# Fitting a helical binder to a Polyangiaceae beta-barrel domain protein

How can one small protein complement oily side chains, opposite charges and polar backbone all at once? That is the problem posed by this site on an outer membrane protein beta-barrel domain-containing protein from Polyangiaceae. Every structure and binding outcome here comes from computation rather than experiment.

Target sequence: MTPAPTGATPAGQTAAPPSAGPDAPIKVEPRYKGRTSRYITWDANIEGALGYSFEGDHHLSGFGRVRGGLLFVNEEDIQAPAFRAVGLTYEISEFTPATFGLQAEFLSLNSGAWIQAGAMIDIQPRPGFMLGAGLSLLGVEAQVRWSEGDGAFIAVYGKLRIPLGIIGVALRD

Starting binder, with 71 residues and two helices: GLEELRRQFRKNMRRLIRNRDAYNVVKVLKAAFGGEADPEFDAALAALSAEYEEIMARLEELRRQIEEAEA

Computed backbone of the complex, before any changes:
Amino acid sequence: MTPAPTGATPAGQTAAPPSAGPDAPIKVEPRYKGRTSRYITWDANIEGALGYSFEGDHHLSGFGRVRGGLLFVNEEDIQAPAFRAVGLTYEISEFTPATFGLQAEFLSLNSGAWIQAGAMIDIQPRPGFMLGAGLSLLGVEAQVRWSEGDGAFIAVYGKLRIPLGIIGVALRD
Amino acid sequence: GLEELRRQFRKNMRRLIRNRDAYNVVKVLKAAFGGEADPEFDAALAALSAEYEEIMARLEELRRQIEEAEA
């Protein structure tokens, strides 16, 4: 009846808007959702990135990363949940075989927009922080790391973020 | 029973999350690799939109049934 064609119910709503289709915000009346609890599931992603590192010489840099952790969704408001995920990461790059991290991600299910923040350390060790932002598969990431002897350095990347829940998984649960 | 309704609700919430992720991924792939009118990408988006409508209808009905069972 909120006919969204909504996908959406133009049949139930009005003159029913195509605006409720794939590009429309997900709309659910909040009043009834107050009776259901928060939904928790798992989340996993593969990411790949290419960019530049400003450690010493400027040079091309890249990494591959997996992230796995928990996904928290409020059942009361699925339209644009202020989604929160917390996960652990493992990353390989051209200059270190292992970087471990802890990341938080805020994601809109409606638009696919996301932001990420996290801390990491590689095996040399070089501790660091990251910030990322993007839209669905595409994003950017900035890192700052502290290298023994060279101090802090920055790297910036273009990034692909691939949710594993839609890849390699049977579409029926 | 109420517990079965809640279980079905959680299943459909998981379906919704996957549907939205898939929809957003296909949109980006179409923008990156498809032409303005690419039938395969457009068909996939249409199928995901139809699934979204089904899932939302199921969630609304389940929510209503849960509310009745809790009253």

All mutations are in the binder. Each candidate is built from and compared with the template, the best design so far.

## R to K at position 18, R to T at position 20

What follows when two first-helix arginines are replaced? Predicted affinity decreases sharply. R18 grazes target G165 and I166, and R20 rests against target L109, but the candidate has no reliable pose. Threonine may be too short to cover that leucine, though either mutation could be responsible.

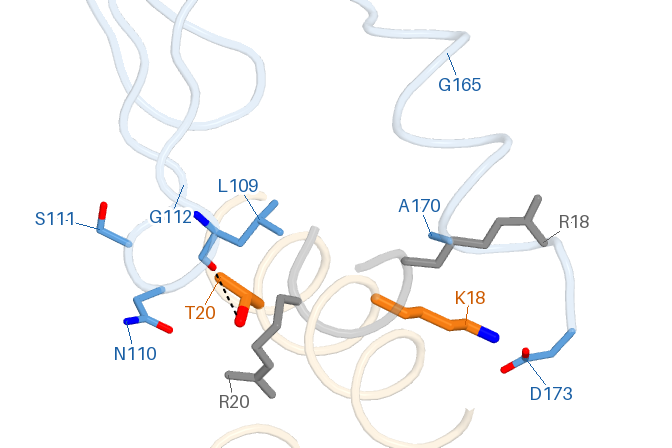
R to K at 18 and R to T at 20 near target L109 and G165, with old side chains gray, new ones orange and the target blue. Here and below, any dashes link polar atoms that lie close in one sampled model; the text follows the consensus of the predictions, so the two can differ.

## F to K at position 9, A to V at position 32

How do lysine and valine fare on the first helix? The candidate scores above the template and replaces it. F9 lies against target E75, whereas K9 forms a salt bridge with it, plausibly a better match for an acid. V32 newly brushes target L138 and the pose shifts, so the credit cannot be assigned.

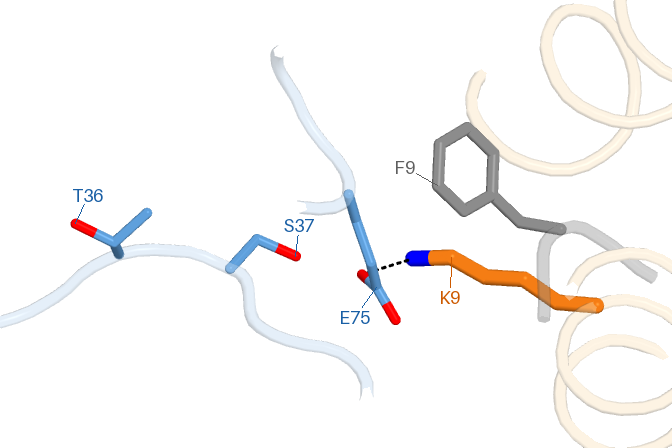
F to K at 9 beside target T36, S37 and E75.

## K to I at position 9, E to R at position 51

What about removing one positive charge and adding another? Predicted affinity falls steeply, and no dependable pose emerges. Isoleucine cannot keep the salt bridge to target E75. E51, on the second helix, has no steady contact, but an arginine there might repel nearby target R172.

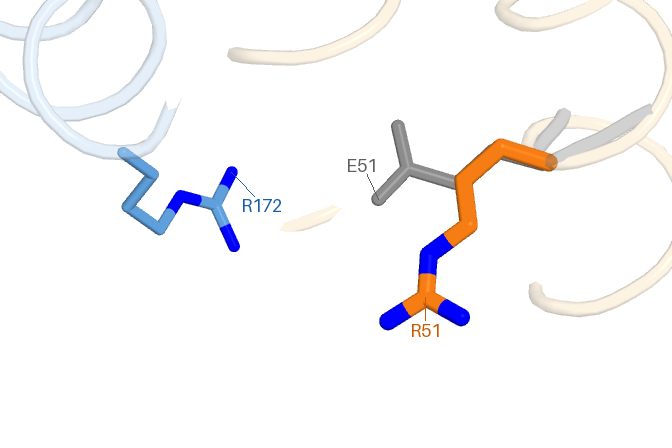
E to R at 51 near target R172, overlaid on the earlier pose.

## I to F at position 17, N to H at position 24

What do rings do in the first helix? This candidate scores far below the template and lacks a credible pose. I17 nestles against target Y39, L71 and V73, while N24 hydrogen-bonds to the target's L109 backbone and S136. Bulkier, stiffer side chains may fit these spots poorly.

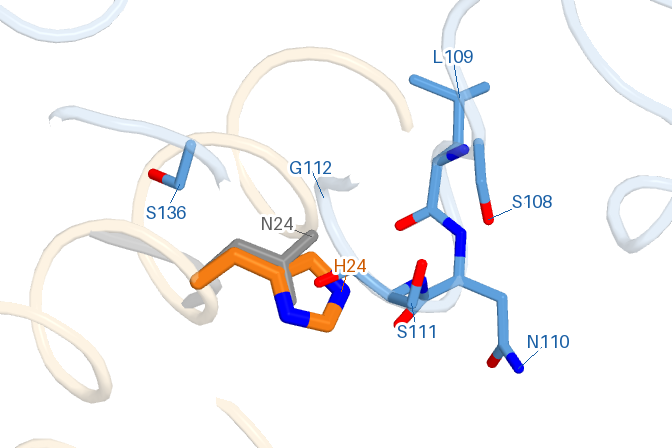
N to H at 24 near target L109, G112 and S136, overlaid on the earlier pose.

## R to E at position 20, D to L at position 21

How does the model respond to changing these charged neighbours? Predicted affinity decreases greatly, leaving the pose uncertain. In the template, R20 contacts target L109 and D21 contacts target P163. Reversing one charge and erasing the other may upset this patch.

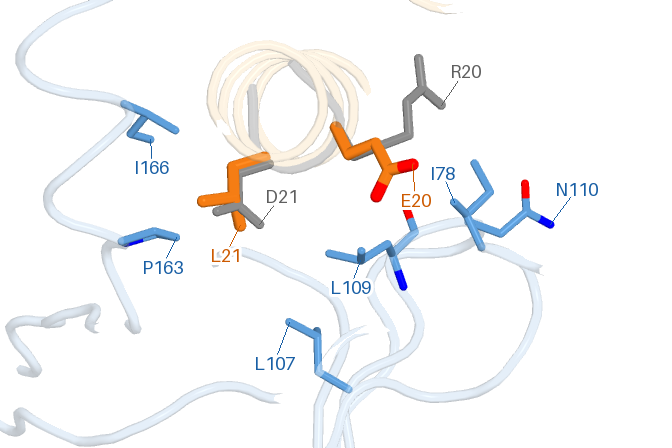
R to E at 20 and D to L at 21 near target L109 and P163, overlaid on the earlier pose.

## R to V at position 20, A to M at position 22

What comes of two greasier residues? The candidate lands far below the template. V20 still meets target L109, and M22 presses on target I166, which alanine only skims, so the contacts do not explain the drop. Every replacement of R20 scores poorly, though always alongside another mutation.

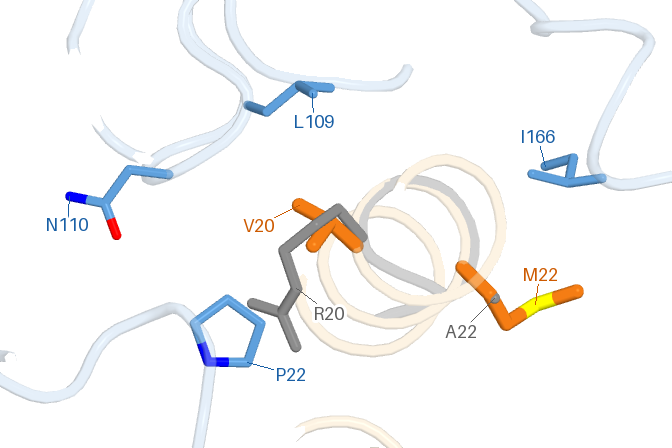
R to V at 20 and A to M at 22 near target L109 and I166, with the old binder overlaid on the new pose.

## R to D at position 18, E to N at position 53

What happens when an acid arrives on one helix and leaves the other? Predicted affinity increases, making this the template. D18 keeps the contact with target G165, and N53, like E53, has no steady partner. Binder R14 gains a hydrogen bond to the target's W42 backbone, and binder A22 settles against target I166. Aspartate may suit the vicinity of target R172 better than arginine does.

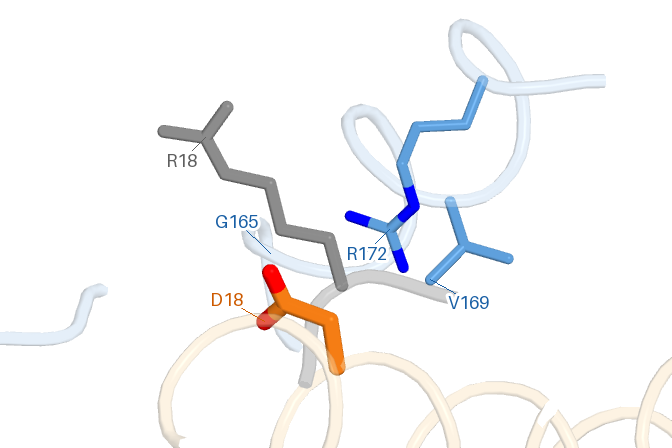
R to D at 18 near target G165, V169 and R172.

## I to S at position 66, E to D at position 67

Does trimming the second helix's far end matter? Predicted affinity is essentially unchanged, and the template stays. Neither position steadily touches the target before or after, which probably explains the indifference.

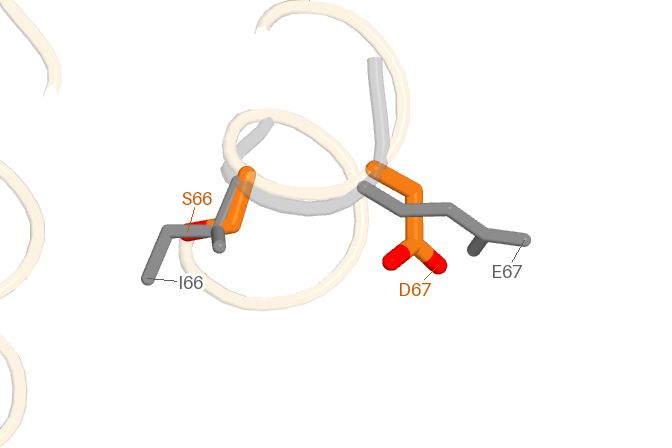
I to S at 66 and E to D at 67, with the old binder overlaid on the new pose and no target residue close enough to draw.

## K to Q at position 9, Y to H at position 23

How do glutamine and histidine compare at these first-helix sites? The candidate scores level with the template, which is retained. Q9 gives up the salt bridge to target E75, and H23 loses a faint touch on target A20. That salt bridge therefore seems dispensable here.

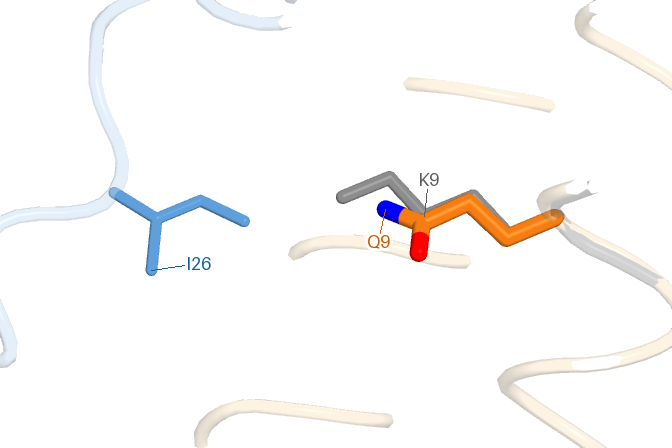
K to Q at 9, with target I26 drawn and the old binder overlaid on the new pose.

## N to Q at position 24, L to A at position 29

What if one side chain lengthens and another shrinks? Predicted affinity drops sharply. Q24 hydrogen-bonds to target S136 but loses the target's L109 backbone, and A29 no longer reaches target L137. The pose shifts: binder M13 gains target V73, while binder I17 loses both V73 and L109. Both polar fit and hydrophobic burial probably suffer.

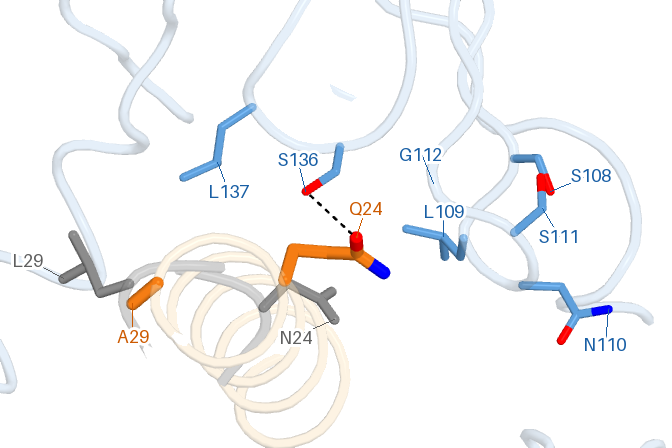
N to Q at 24 and L to A at 29 near target L109, S136 and L137.

## M to L at position 13, V to Q at position 28

How do leucine and an amide behave at these packing positions? Predicted affinity holds steady, so the template stands. L13 keeps target Y39 and E75 and adds I78. V28 packs against target L135 and L138, whereas Q28 hydrogen-bonds to their backbone and that of L137. Burying an amide has a cost, and binder I17 loses target V73, so the effects may cancel.

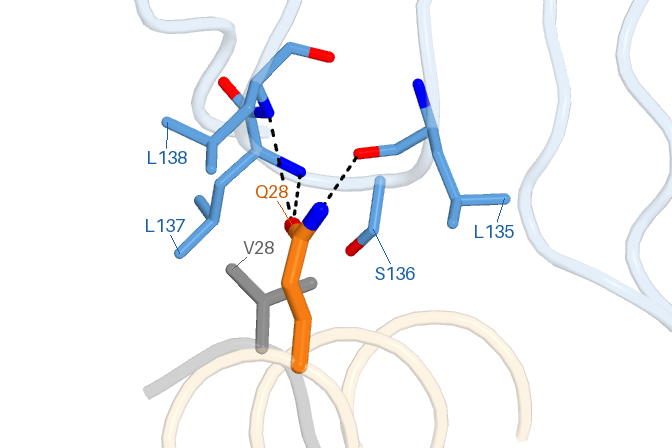
V to Q at 28 beside target L135 to L138.

## N to K at position 19, E to S at position 70

What does a more positive binder do? It scores below the template. Unlike N19, K19 sits firmly against target V169 and pairs with target D173, but S70 forfeits a salt bridge to target R35. Binder Y23 gains a hydrogen bond to target D23, while binder I17 and N24 lose target V73 and G112 respectively. The losses apparently outweigh the gains.

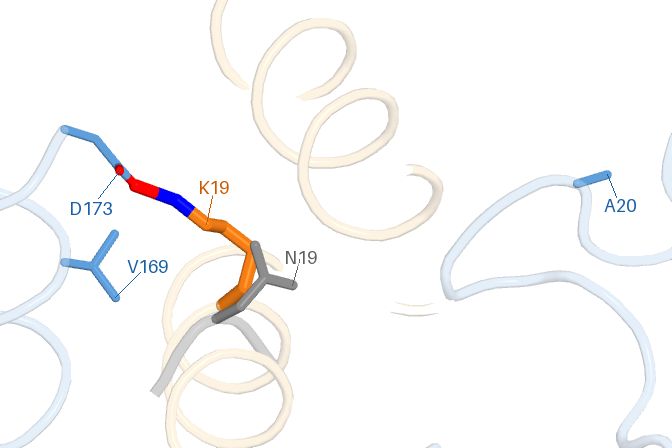
N to K at 19 near target A20, V169 and D173.

## R to N at position 10, V to A at position 25

Where do two smaller first-helix residues lead? Predicted affinity increases, and this candidate becomes the template. N10 keeps the packing on target Y39 and adds a hydrogen bond involving backbone. A25 preserves valine's contacts with target S136 and L137, and binder R14 gains a salt bridge to target D43. Less bulk may let the helix seat better.

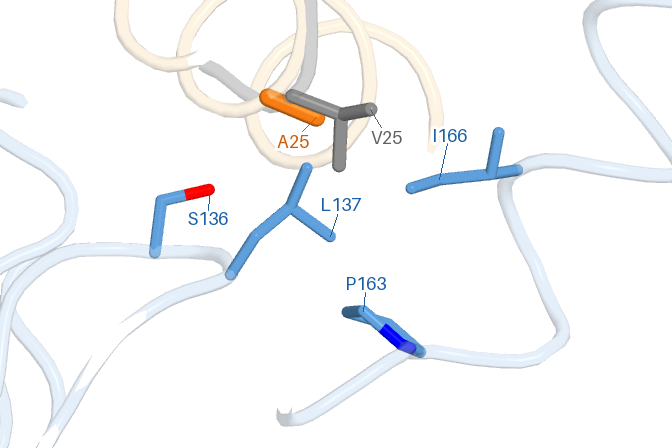
V to A at 25 near target S136, L137, P163 and I166.

## N to W at position 53, E to W at position 67

What do two tryptophans do on the second helix? The candidate scores about even, leaving the template in place. The original residues scarcely touch the target, whereas W53 covers target A16, P17 and I26, and W67 meets target Y32 and R35. Binder R14 loses its bridge to target D43, perhaps offsetting this peripheral packing.

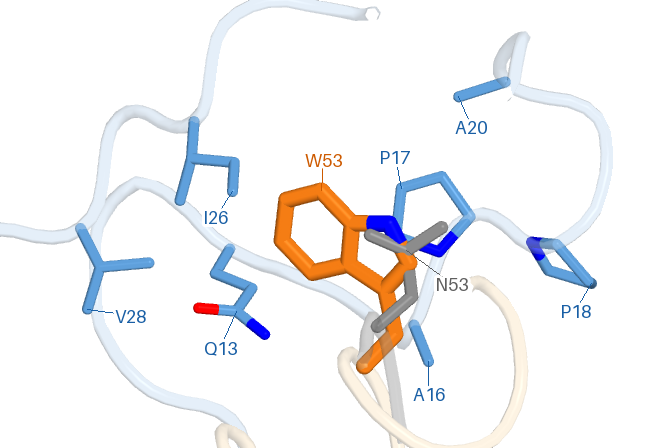
N to W at 53 near target A16, P17 and I26.

## N to H at position 19, N to Q at position 24

What results from enlarging two asparagines? Predicted affinity decreases. H19 gains contact with target V169, while Q24 bonds to the target's N110 backbone in place of L109 and S136. Despite new packing elsewhere, binder I17 loses target V73, and the salt bridges from binder R14 and E51 to target D43 and R172 disappear. Glutamine may be too long for this loop.

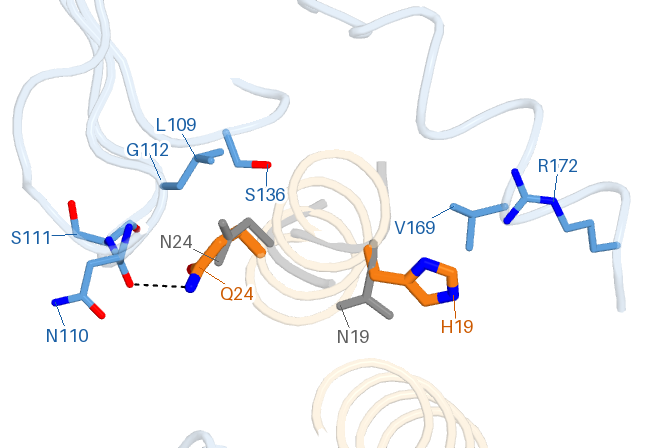
N to H at 19 and N to Q at 24 near target N110, S136 and V169.

## R to E at position 15, R to K at position 63

How does replacing an arginine on each helix play out? Predicted affinity barely moves, and the template remains. E15 removes a like-charge encounter with target R172, but K63 lacks arginine's hydrogen bond to the target's E75 backbone. The pose shifts, and binder R14 trades its bridge to target D43 for packing on W42. Relief and loss may balance.

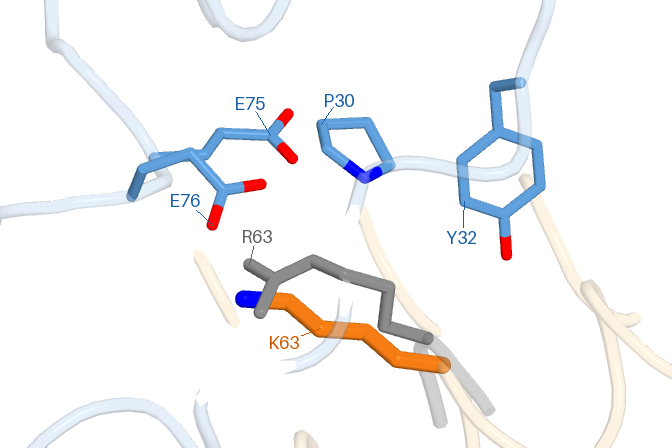
R to K at 63 near target Y32, E75 and E76.

## What this target wants from a binder

The best design carries forward K9, N10, D18, A25, V32 and N53. It scores far above the start and has a confidently modelled interface.

Final sequence: GLEELRRQKNKNMRRLIDNRDAYNAVKVLKAVFGGEADPEFDAALAALSAEYNEIMARLEELRRQIEEAEA

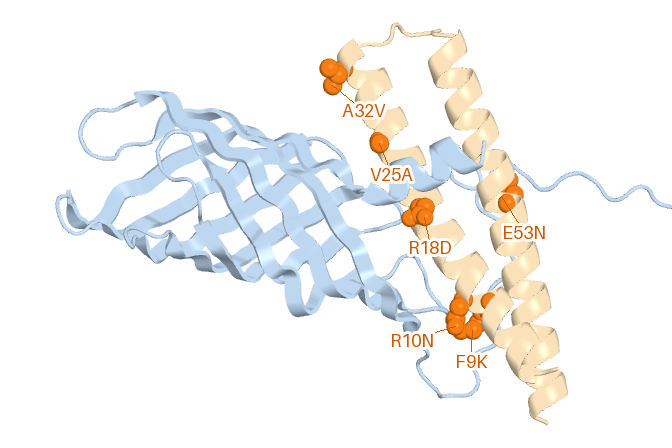
The final complex, with the target pale blue, the binder pale orange and the mutated side chains as orange spheres.

The predictions favor an interface carried by the first helix, although paired mutations leave individual contributions uncertain. Its hydrophobic contacts come from methionine or leucine at 13 against target Y39, isoleucine at 17 against target L71 and V73, and alanine at 25 and leucine at 29 against target L137. Position 28 accepts valine or a backbone-binding glutamine.

Among polar residues, the models favor asparagine at 24 between the target's L109 and S136 loops, arginine at 20 over target L109, and arginine at 14 reaching target T41 to D43. Lysine or glutamine at 9, asparagine at 10, aspartate at 18 and glutamate at 51 also suit the modelled site.

The predictions argue against enlarging positions 17, 19 or 24, replacing R20, shortening L29, or putting a positive charge at 51. Extra bulk along the second helix adds contacts without increasing predicted affinity.